The target was the bacterial plasmid maintenance system killer protein: MIKNIVGKITKDIAGKGTSKKFPKKLNDRAIFILMALSDVNDFKDLKKICEPPSLKIHKLKGSMKDYWSITIQKPWCIIFKYHRGDFIDVEIGDYHD

The starting design was an antibody Fv, numbered sequentially along each chain: VH: QVQLLESGAELARPGASVKLSCKASGYTFTDHIMQWVRQRPGQGLEWIGAILPSDGSTRYSQKFKGKATLTADTSSSTASMQLSSLASEDSAVYYCARVLGEDSYWGQGTSVTVSS VL: DIQMTQSPSSLSASLGGKVTITCKANQDLDDDLAWYQHKPGKGPRLLIYYADELQSGISSRFSGSGSGRDYSFSISNLEPEDAATYYCLQAELGRLTFGGGTKLEIK

Computed backbone of the complex, before any changes:
């Protein structure tokens, strides 16, 4: 389940379903990924959200090595830490290399 | 103009299944979550579940897991809900909807009657 | 899970009067709460979104207020067409949660 969310974009999308700093065309895809994360009960369910080819999940490097990323649509992604079925510090962002 | 046009009323016997449809027009069907909601006679509105048509992903209210199955056909811009193992408590009006903040688009409702 | 308690469940009022309906949540909604009107044979109609924003094309006789867990909805200068059932609605992560509804009768 989602333990907490971080950032104004994420809070606006999760609550209001839209944000000034996020493409409206991508709102519902972002919401649905967040809903999928919130429904994870155990480690096996995490694999189900990673199976669709359109969901690119990978681990981040460097200072963010504890984070995972799911692509909404490049350059937009959702990042989070994962621990025992909980998603921590879940955030929508525009991350560049 | 966004429009959601639902299929016609259904009369069914206990134990049967029905499939309700919702044809969307006036927007990009694949960009938006489609919601399903019901109202039993004399009761409030209940959320059934949601589908994202672009990849067919679904989420259900716990109450409707195993009862409802949501699908979407992107070539016809049509969302569908199958209700299985019908019982008298499934008699209700069923709505498809696209809801997001200030956006609120609802079908006209499909009546399902499960005969006793 | 979010739960919302809407009060009262039914209400009777006179033409030209004012009514107020409340919705209380079991957690903070951060103003993500809408008010809907529902009449038999029709789809629900959005009146108020984000707690206090009036939907385009809706009379200013309808209003919303509140924050956190406690929200109110009012109709002033009641008209016969206001007879309906009213619902609060919250949509967190695309999940819809409805209040129990308030049936309004106009005498």
């Amino acid at each position: 389940m989602i333990k907490n969310i971080v950032g104004k974009i994420t809070k606006d999308i999760a609550g209001k379903g839209t944000s000034k700093k996020f493409p409206k065309k991508l709102n519902d895809r972002a919401i649905f990924i967040l809903m999928a994360l919130s429904d994870v009960n155990d480690f096996k369910d995490l694999k189900k959200i990673c199976e669709p080819p359109s969901l690119k999940i990978h681990k981040l490097k460097g200072s963010m090595k504890d984070y995972w990323s799911i692509t909404i649509q490049k350059p937009w992604c959702i990042i989070f830490k994962y621990h025992r079925g909980d998603f921590i510090d879940v955030e929508i962002g525009d991350y560049h290399d | 103009q966004v429009q959601l046009l639902e299929s016609g009323a259904e009369l069914a016997r206990p134990g049967a299944s029905v499939k309700l449809s919702c044809k969307a027009s006036g927007y990009t069907f694949t960009d938006h979550i489609m919601q399903w909601v019901r109202q039993r006679p004399g009761q409030g509105l209940e959320w059934i579940g949601a589908i994202l048509p672009s990849d067919g992903s679904t989420r259900y209210s716990q109450k409707f897991k195993g009862k409802a199955t949501l699908t979407a056909d992107t070539s016809s811009s049509t969302a569908s809900m199958q209700l299985s193992s019908l019982a008298s408590e499934d008699s209700a009006v069923y709505y498809c909807a696209r809801v997001l903040g200030e956006d609120s688009y609802w079908g006209q409702g499909t009546s399902v009657t499960v005969s006793s | 899970d979010i739960q919302m308690t809407q009060s009262p469940s039914s209400l009777s009022a006179s033409l030209g009067g004012k009514v107020t309906i409340t919705c209380k949540a079991n957690q903070d909604l951060d103003d993500d709460l809408a008010w809907y009107q529902h009449k038999p044979g029709k789809g629900p109609r959005l009146l108020i979104y984000y707690a206090d924003e009036l939907q385009s094309g809706i009379s200013s006789r309808f209003s919303g207020s509140g924050s956190g867990r406690d929200y109110s909805f009012s109709i002033s200068n009641l008209e016969p067409e206001d007879a309906a059932t009213y619902y609060c609605l919250q949509a967190e992560l695309g999940r819809l949660t409805f209040g129990g509804g308030t049936k309004l009768e106009i005498k």

All structures and binding effects described here were computed, not measured.

The first step, heavy-chain D31N in CDR-H1, left predicted binding unchanged. Aspartate only grazed target K25 and D28, as did asparagine, so the negative charge seemed to matter little. The starting design remained the running best.

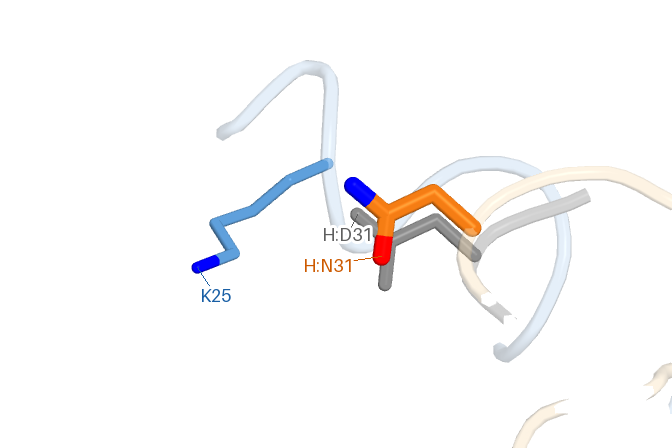
Heavy-chain D31N beside target K25, with the old side chain in gray, the new one in orange and the target in blue. In every panel, a dashed line is a polar contact in that particular model; the text follows the consensus of the predictions, so the two can differ.

Heavy-chain D31P was also predicted to bind about as well as the start. Proline stayed at the fringe of target K25 and D28. Elsewhere, heavy-chain R98 gained a salt bridge to target D28 while light-chain L93 lost contact with target M35, shifts that may have offset each other.

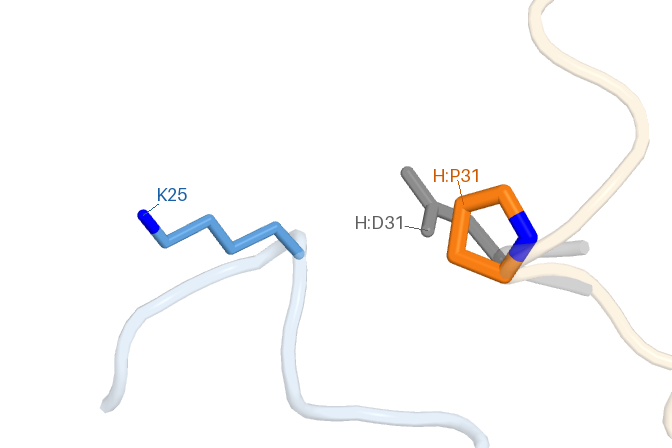
Heavy-chain D31P beside target K25.

Light-chain D32E, in CDR-L1, made no appreciable difference to predicted binding. Both acids rested against target G15, and the extra methylene of glutamate found no new partner.

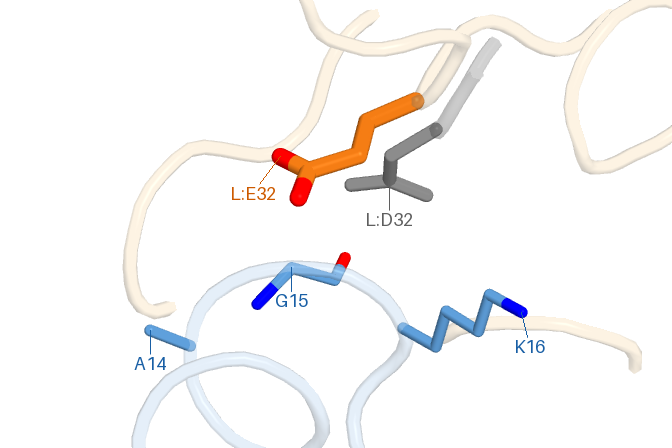
Light-chain D32E with target A14, G15 and K16.

Heavy-chain L52S, in CDR-H2, brought a large predicted loss. Leucine had lain against R29 and F32 on a target helix, whereas the serine variant could not be placed reliably on the target. A small polar side chain probably could not replace the nonpolar cover that leucine gave these residues.

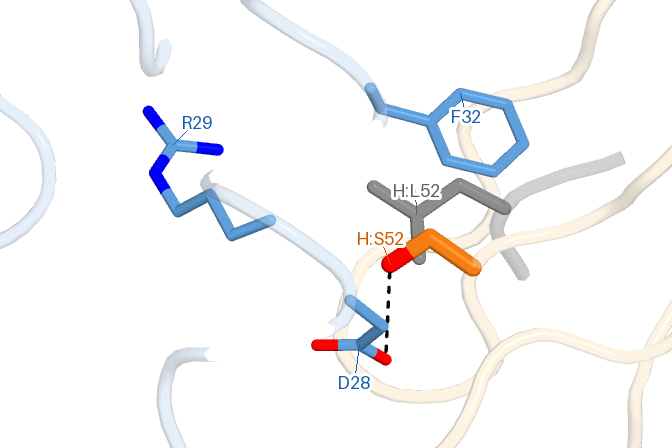
Heavy-chain L52S with target D28, R29 and F32.

With light-chain D32S, predicted binding was improved, and this design became the running best. Where aspartate had simply leaned on target G15, serine formed a hydrogen bond to its backbone. Glycine offers polar partners only its main chain, which a short hydroxyl may suit better than either acid did. Heavy-chain L100 also gained contact with target I31, although light-chain L93 drew away from target M35.

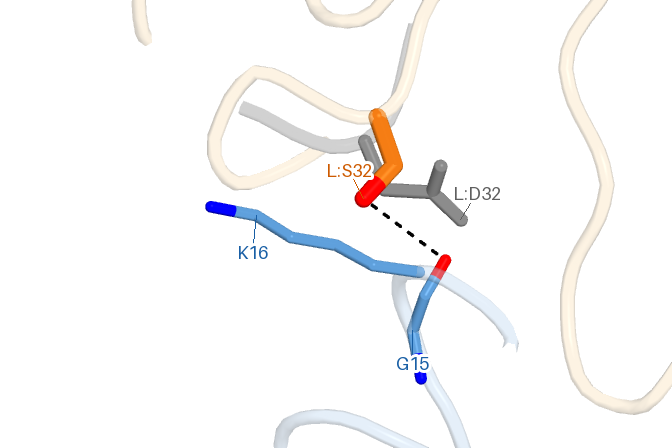
Light-chain D32S with target G15 and K16.

Light-chain R95M, in CDR-L3, was predicted to weaken binding. Methionine preserved the contact with target M35 but gave up arginine's hydrogen bond to target S38 and salt bridge to target D39. A new backbone hydrogen bond between heavy-chain G101 and target K16 apparently did not make up for those polar links, and arginine was kept.

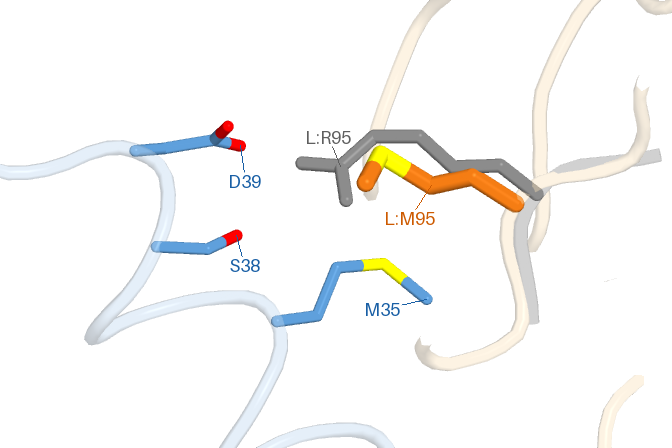
Light-chain R95M with target M35, S38 and D39.

The next step, heavy-chain R59K in CDR-H2, was neutral for predicted binding. Arginine had stretched across target F32, M35, A36 and D39, forming a salt bridge with the aspartate. Lysine kept only the M35 contact and the salt bridge, which suggested that these mattered more than arginine's broader footprint. The change was not carried forward.

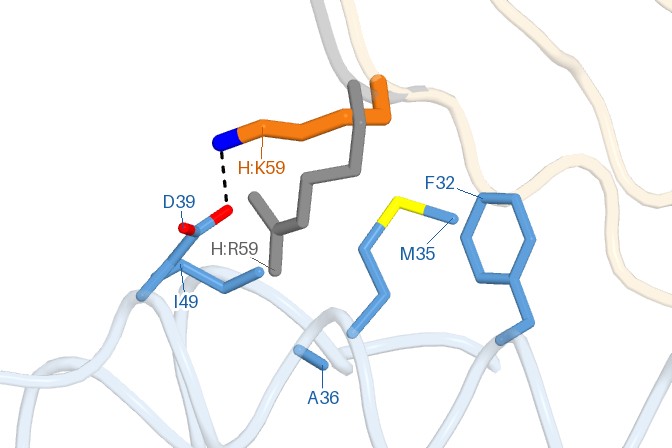
Heavy-chain R59K with target F32, M35, A36, D39 and I49.

Predicted binding was unchanged by heavy-chain S54A, in the same loop. Serine had only brushed target R29, and alanine made no lasting contact, so the hydroxyl appeared dispensable.

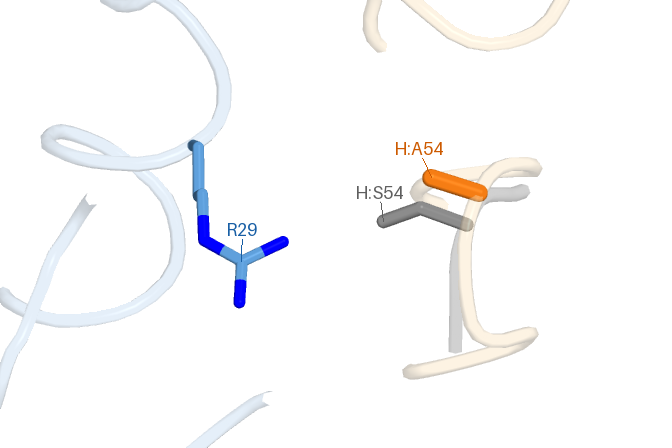
Heavy-chain S54A beside target R29.

The variant with light-chain G94P, in CDR-L3, was expected to be a much weaker binder. Glycine had made only glancing contact with target I31 and M35, yet with proline no dependable model of the complex emerged. Such light contacts did not explain the loss. Proline's ring restricts the backbone and may have distorted the loop that presented light-chain L93 and R95.

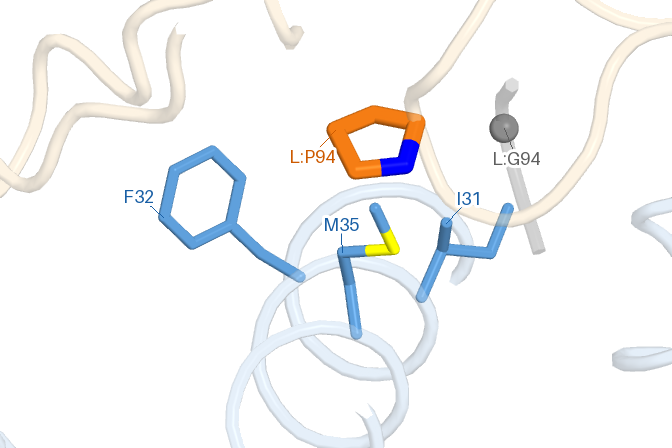
Light-chain G94P with target I31, F32 and M35.

Heavy-chain L52I was predicted to bind far worse than the running best. Leucine had fitted against target D28, R29 and F32, while the isoleucine variant found no convincing bound arrangement. The two side chains match in size and are both nonpolar, so shape was the likely cause: isoleucine branches next to the backbone, leucine one carbon farther out.

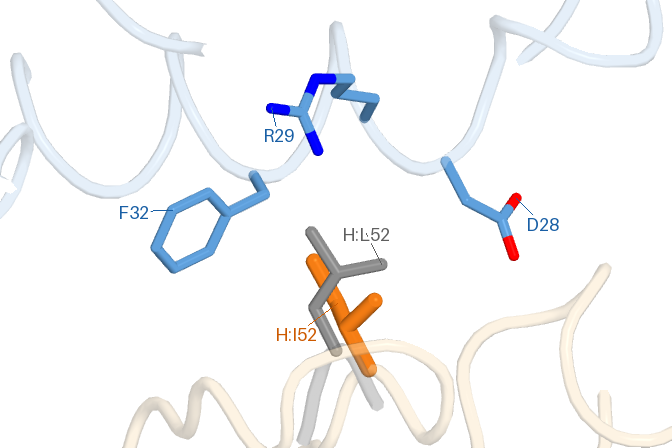
Heavy-chain L52I with target D28, R29 and F32.

Light-chain G94N reduced predicted binding. Asparagine skimmed target I31 and M35 just as glycine had, so the contacts offered no explanation. Taken with the proline result, this suggested that the loop needed either glycine's backbone freedom or its lack of bulk.

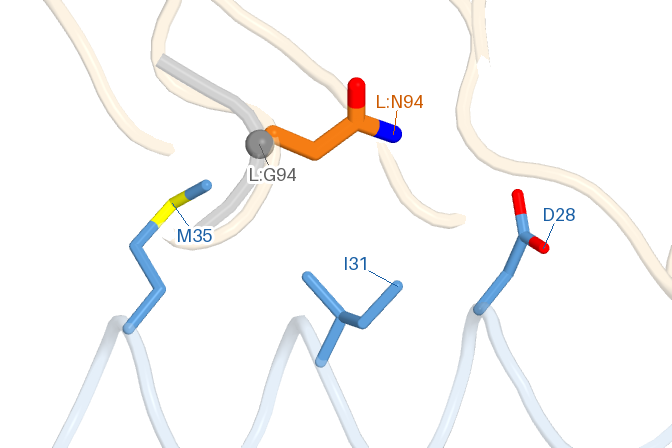
Light-chain G94N with target D28, I31 and M35.

Light-chain E92I, also in CDR-L3, gave a predicted gain and joined D32S in the running best. Glutamate had scarcely reached target A14, and isoleucine made only faint contact with target A14 and G15. Farther off, heavy-chain G101 gained a backbone hydrogen bond to target K16. With so little direct contact, the benefit may have come from removing an unpaired charge near the interface or from a small adjustment in how the antibody sat.

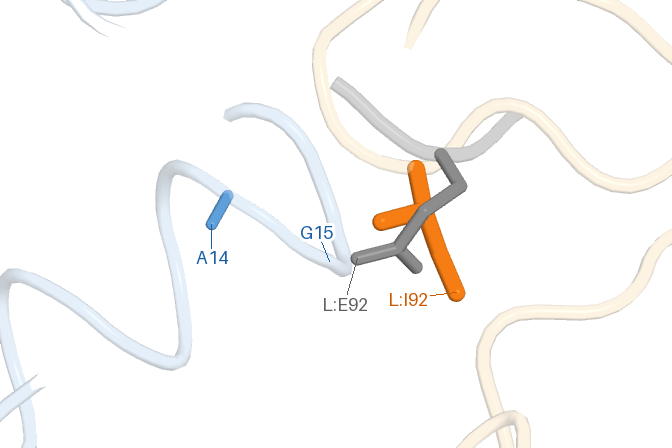
Light-chain E92I with target A14 and G15.

Light-chain I92Y left predicted binding level with the running best, so isoleucine stayed. Tyrosine pressed more closely on target A14 and G15, and heavy-chain D55 gained a hydrogen bond to target S54. In exchange, heavy-chain L52 lost contact with target D28, and heavy-chain G101 lost its bond to target K16. That two quite different uncharged residues served equally well fitted the idea that losing the glutamate was what had counted.

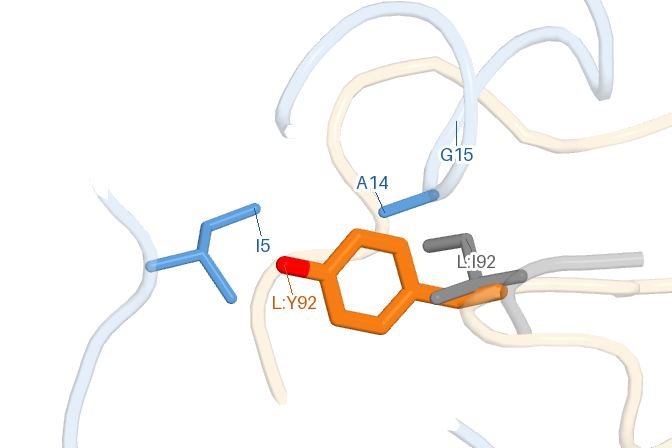
Light-chain I92Y with target I5, A14 and G15.

Heavy-chain S57A, in CDR-H2, produced neither a predicted gain nor a loss and was set aside. Alanine lay against target F32 as serine had, so that contact needed no hydroxyl. New contacts joined heavy-chain D55 to target P52 and light-chain L93 to target I2, while heavy-chain L52 parted from target D28.

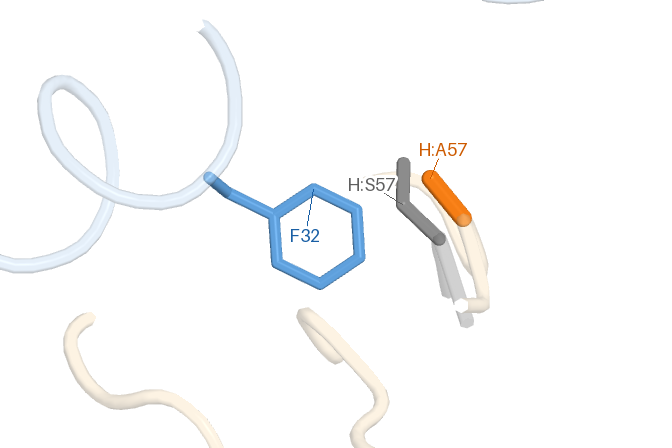
Heavy-chain S57A beside target F32.

Light-chain L93Y, in CDR-L3, was predicted to strengthen binding and entered the running best. Leucine had touched target A14 and L34 and formed a backbone hydrogen bond with A14. Tyrosine preserved all of this and also reached target I2, I5 and S38, its larger ring probably filling this mostly nonpolar patch more completely. Heavy-chain W47, in the framework, gained contact with target M35, while the bond from heavy-chain G101 to target K16 disappeared.

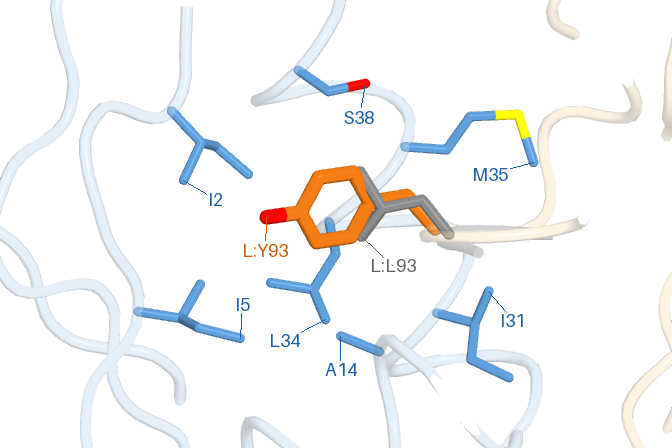
Light-chain L93Y with target I2, I5, A14, I31, L34, M35 and S38.

With light-chain Y93H, predicted binding was reduced. Histidine retained the backbone bond to target A14 and the contacts with target I2 and L34, but it no longer nestled against target I5, A14 or S38. Its smaller, more polar ring seemed a poorer match for the patch, and tyrosine was retained.

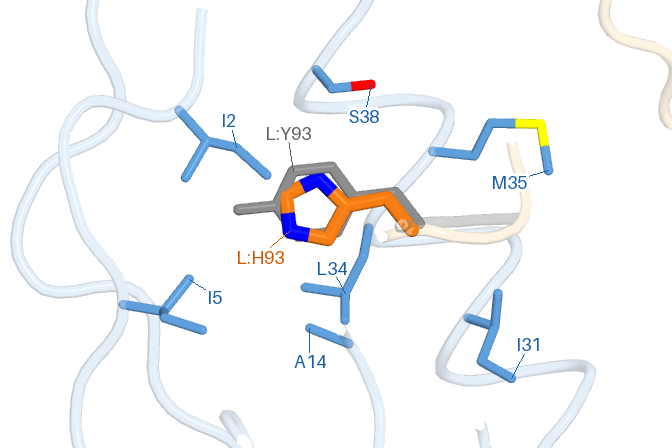
Light-chain Y93H with target I2, I5, A14, I31, L34, M35 and S38.

Heavy-chain L52V was predicted to weaken binding greatly. Valine still met target F32 but lost leucine's contact with target R29. The disturbance spread: heavy-chain I33 lost its backbone hydrogen bond to target D28 and its contact with target F32, and heavy-chain W47 left target M35. New contacts from heavy-chain L100 to target G17 and from light-chain I92 to target A14 did not compensate. Shorter than leucine and branched like isoleucine, valine reinforced the inference that this site needed both leucine's reach and its shape.

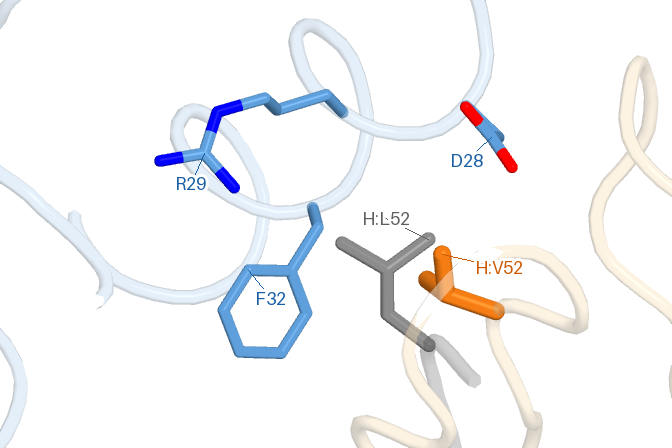
Heavy-chain L52V with target D28, R29 and F32.

The overall best design carried light-chain D32S, E92I and L93Y, with the heavy chain unaltered. Its interface was modelled with confidence, and it was expected to be a far stronger binder than the start.

Its sequence was: VH: QVQLLESGAELARPGASVKLSCKASGYTFTDHIMQWVRQRPGQGLEWIGAILPSDGSTRYSQKFKGKATLTADTSSSTASMQLSSLASEDSAVYYCARVLGEDSYWGQGTSVTVSS VL: DIQMTQSPSSLSASLGGKVTITCKANQDLDDSLAWYQHKPGKGPRLLIYYADELQSGISSRFSGSGSGRDYSFSISNLEPEDAATYYCLQAIYGRLTFGGGTKLEIK

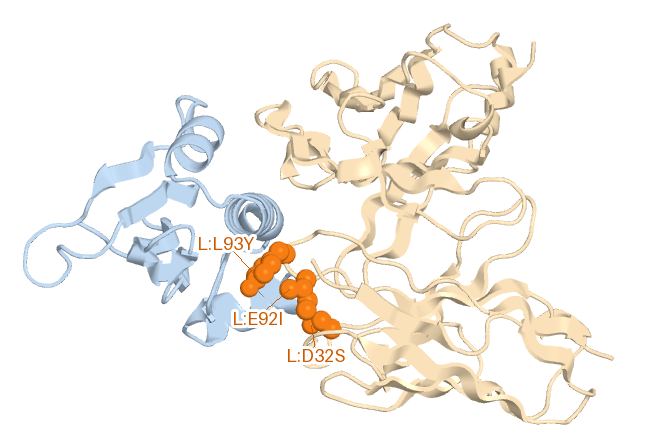
The final complex, with the target in pale blue, the binder in pale orange and the side chains from light-chain D32S, E92I and L93Y as orange spheres.

Taken together, the predictions favored a binder that covered the target helix from D28 to D39 with nonpolar groups in the middle and polar anchors at the ends. Heavy-chain I33, L52 and L100 covered the surface around target I31 and F32, while heavy-chain W47 and A50 met target M35. At one end, the backbone of heavy-chain I33 bonded to target D28. At the other, target D39 was paired with positive charges: arginine at light-chain 95, and arginine or lysine at heavy-chain 59.

Beside that helix, the predictions favored a large aromatic ring at light-chain 93 to span target I2, I5, A14 and L34, and an uncharged, largely nonpolar residue at light-chain 92. A small hydroxyl at light-chain 32 suited the backbone of target G15, alongside the bond from light-chain Y50 to the backbone of target K16. Heavy-chain 31, 54 and 57 tolerated the changes tried. The predictions argued against acids at light-chain 32 and 92, a smaller polar ring at light-chain 93, loss of the charge at light-chain 95, and replacing either light-chain G94 or heavy-chain L52, the latter even with its closest chemical relatives.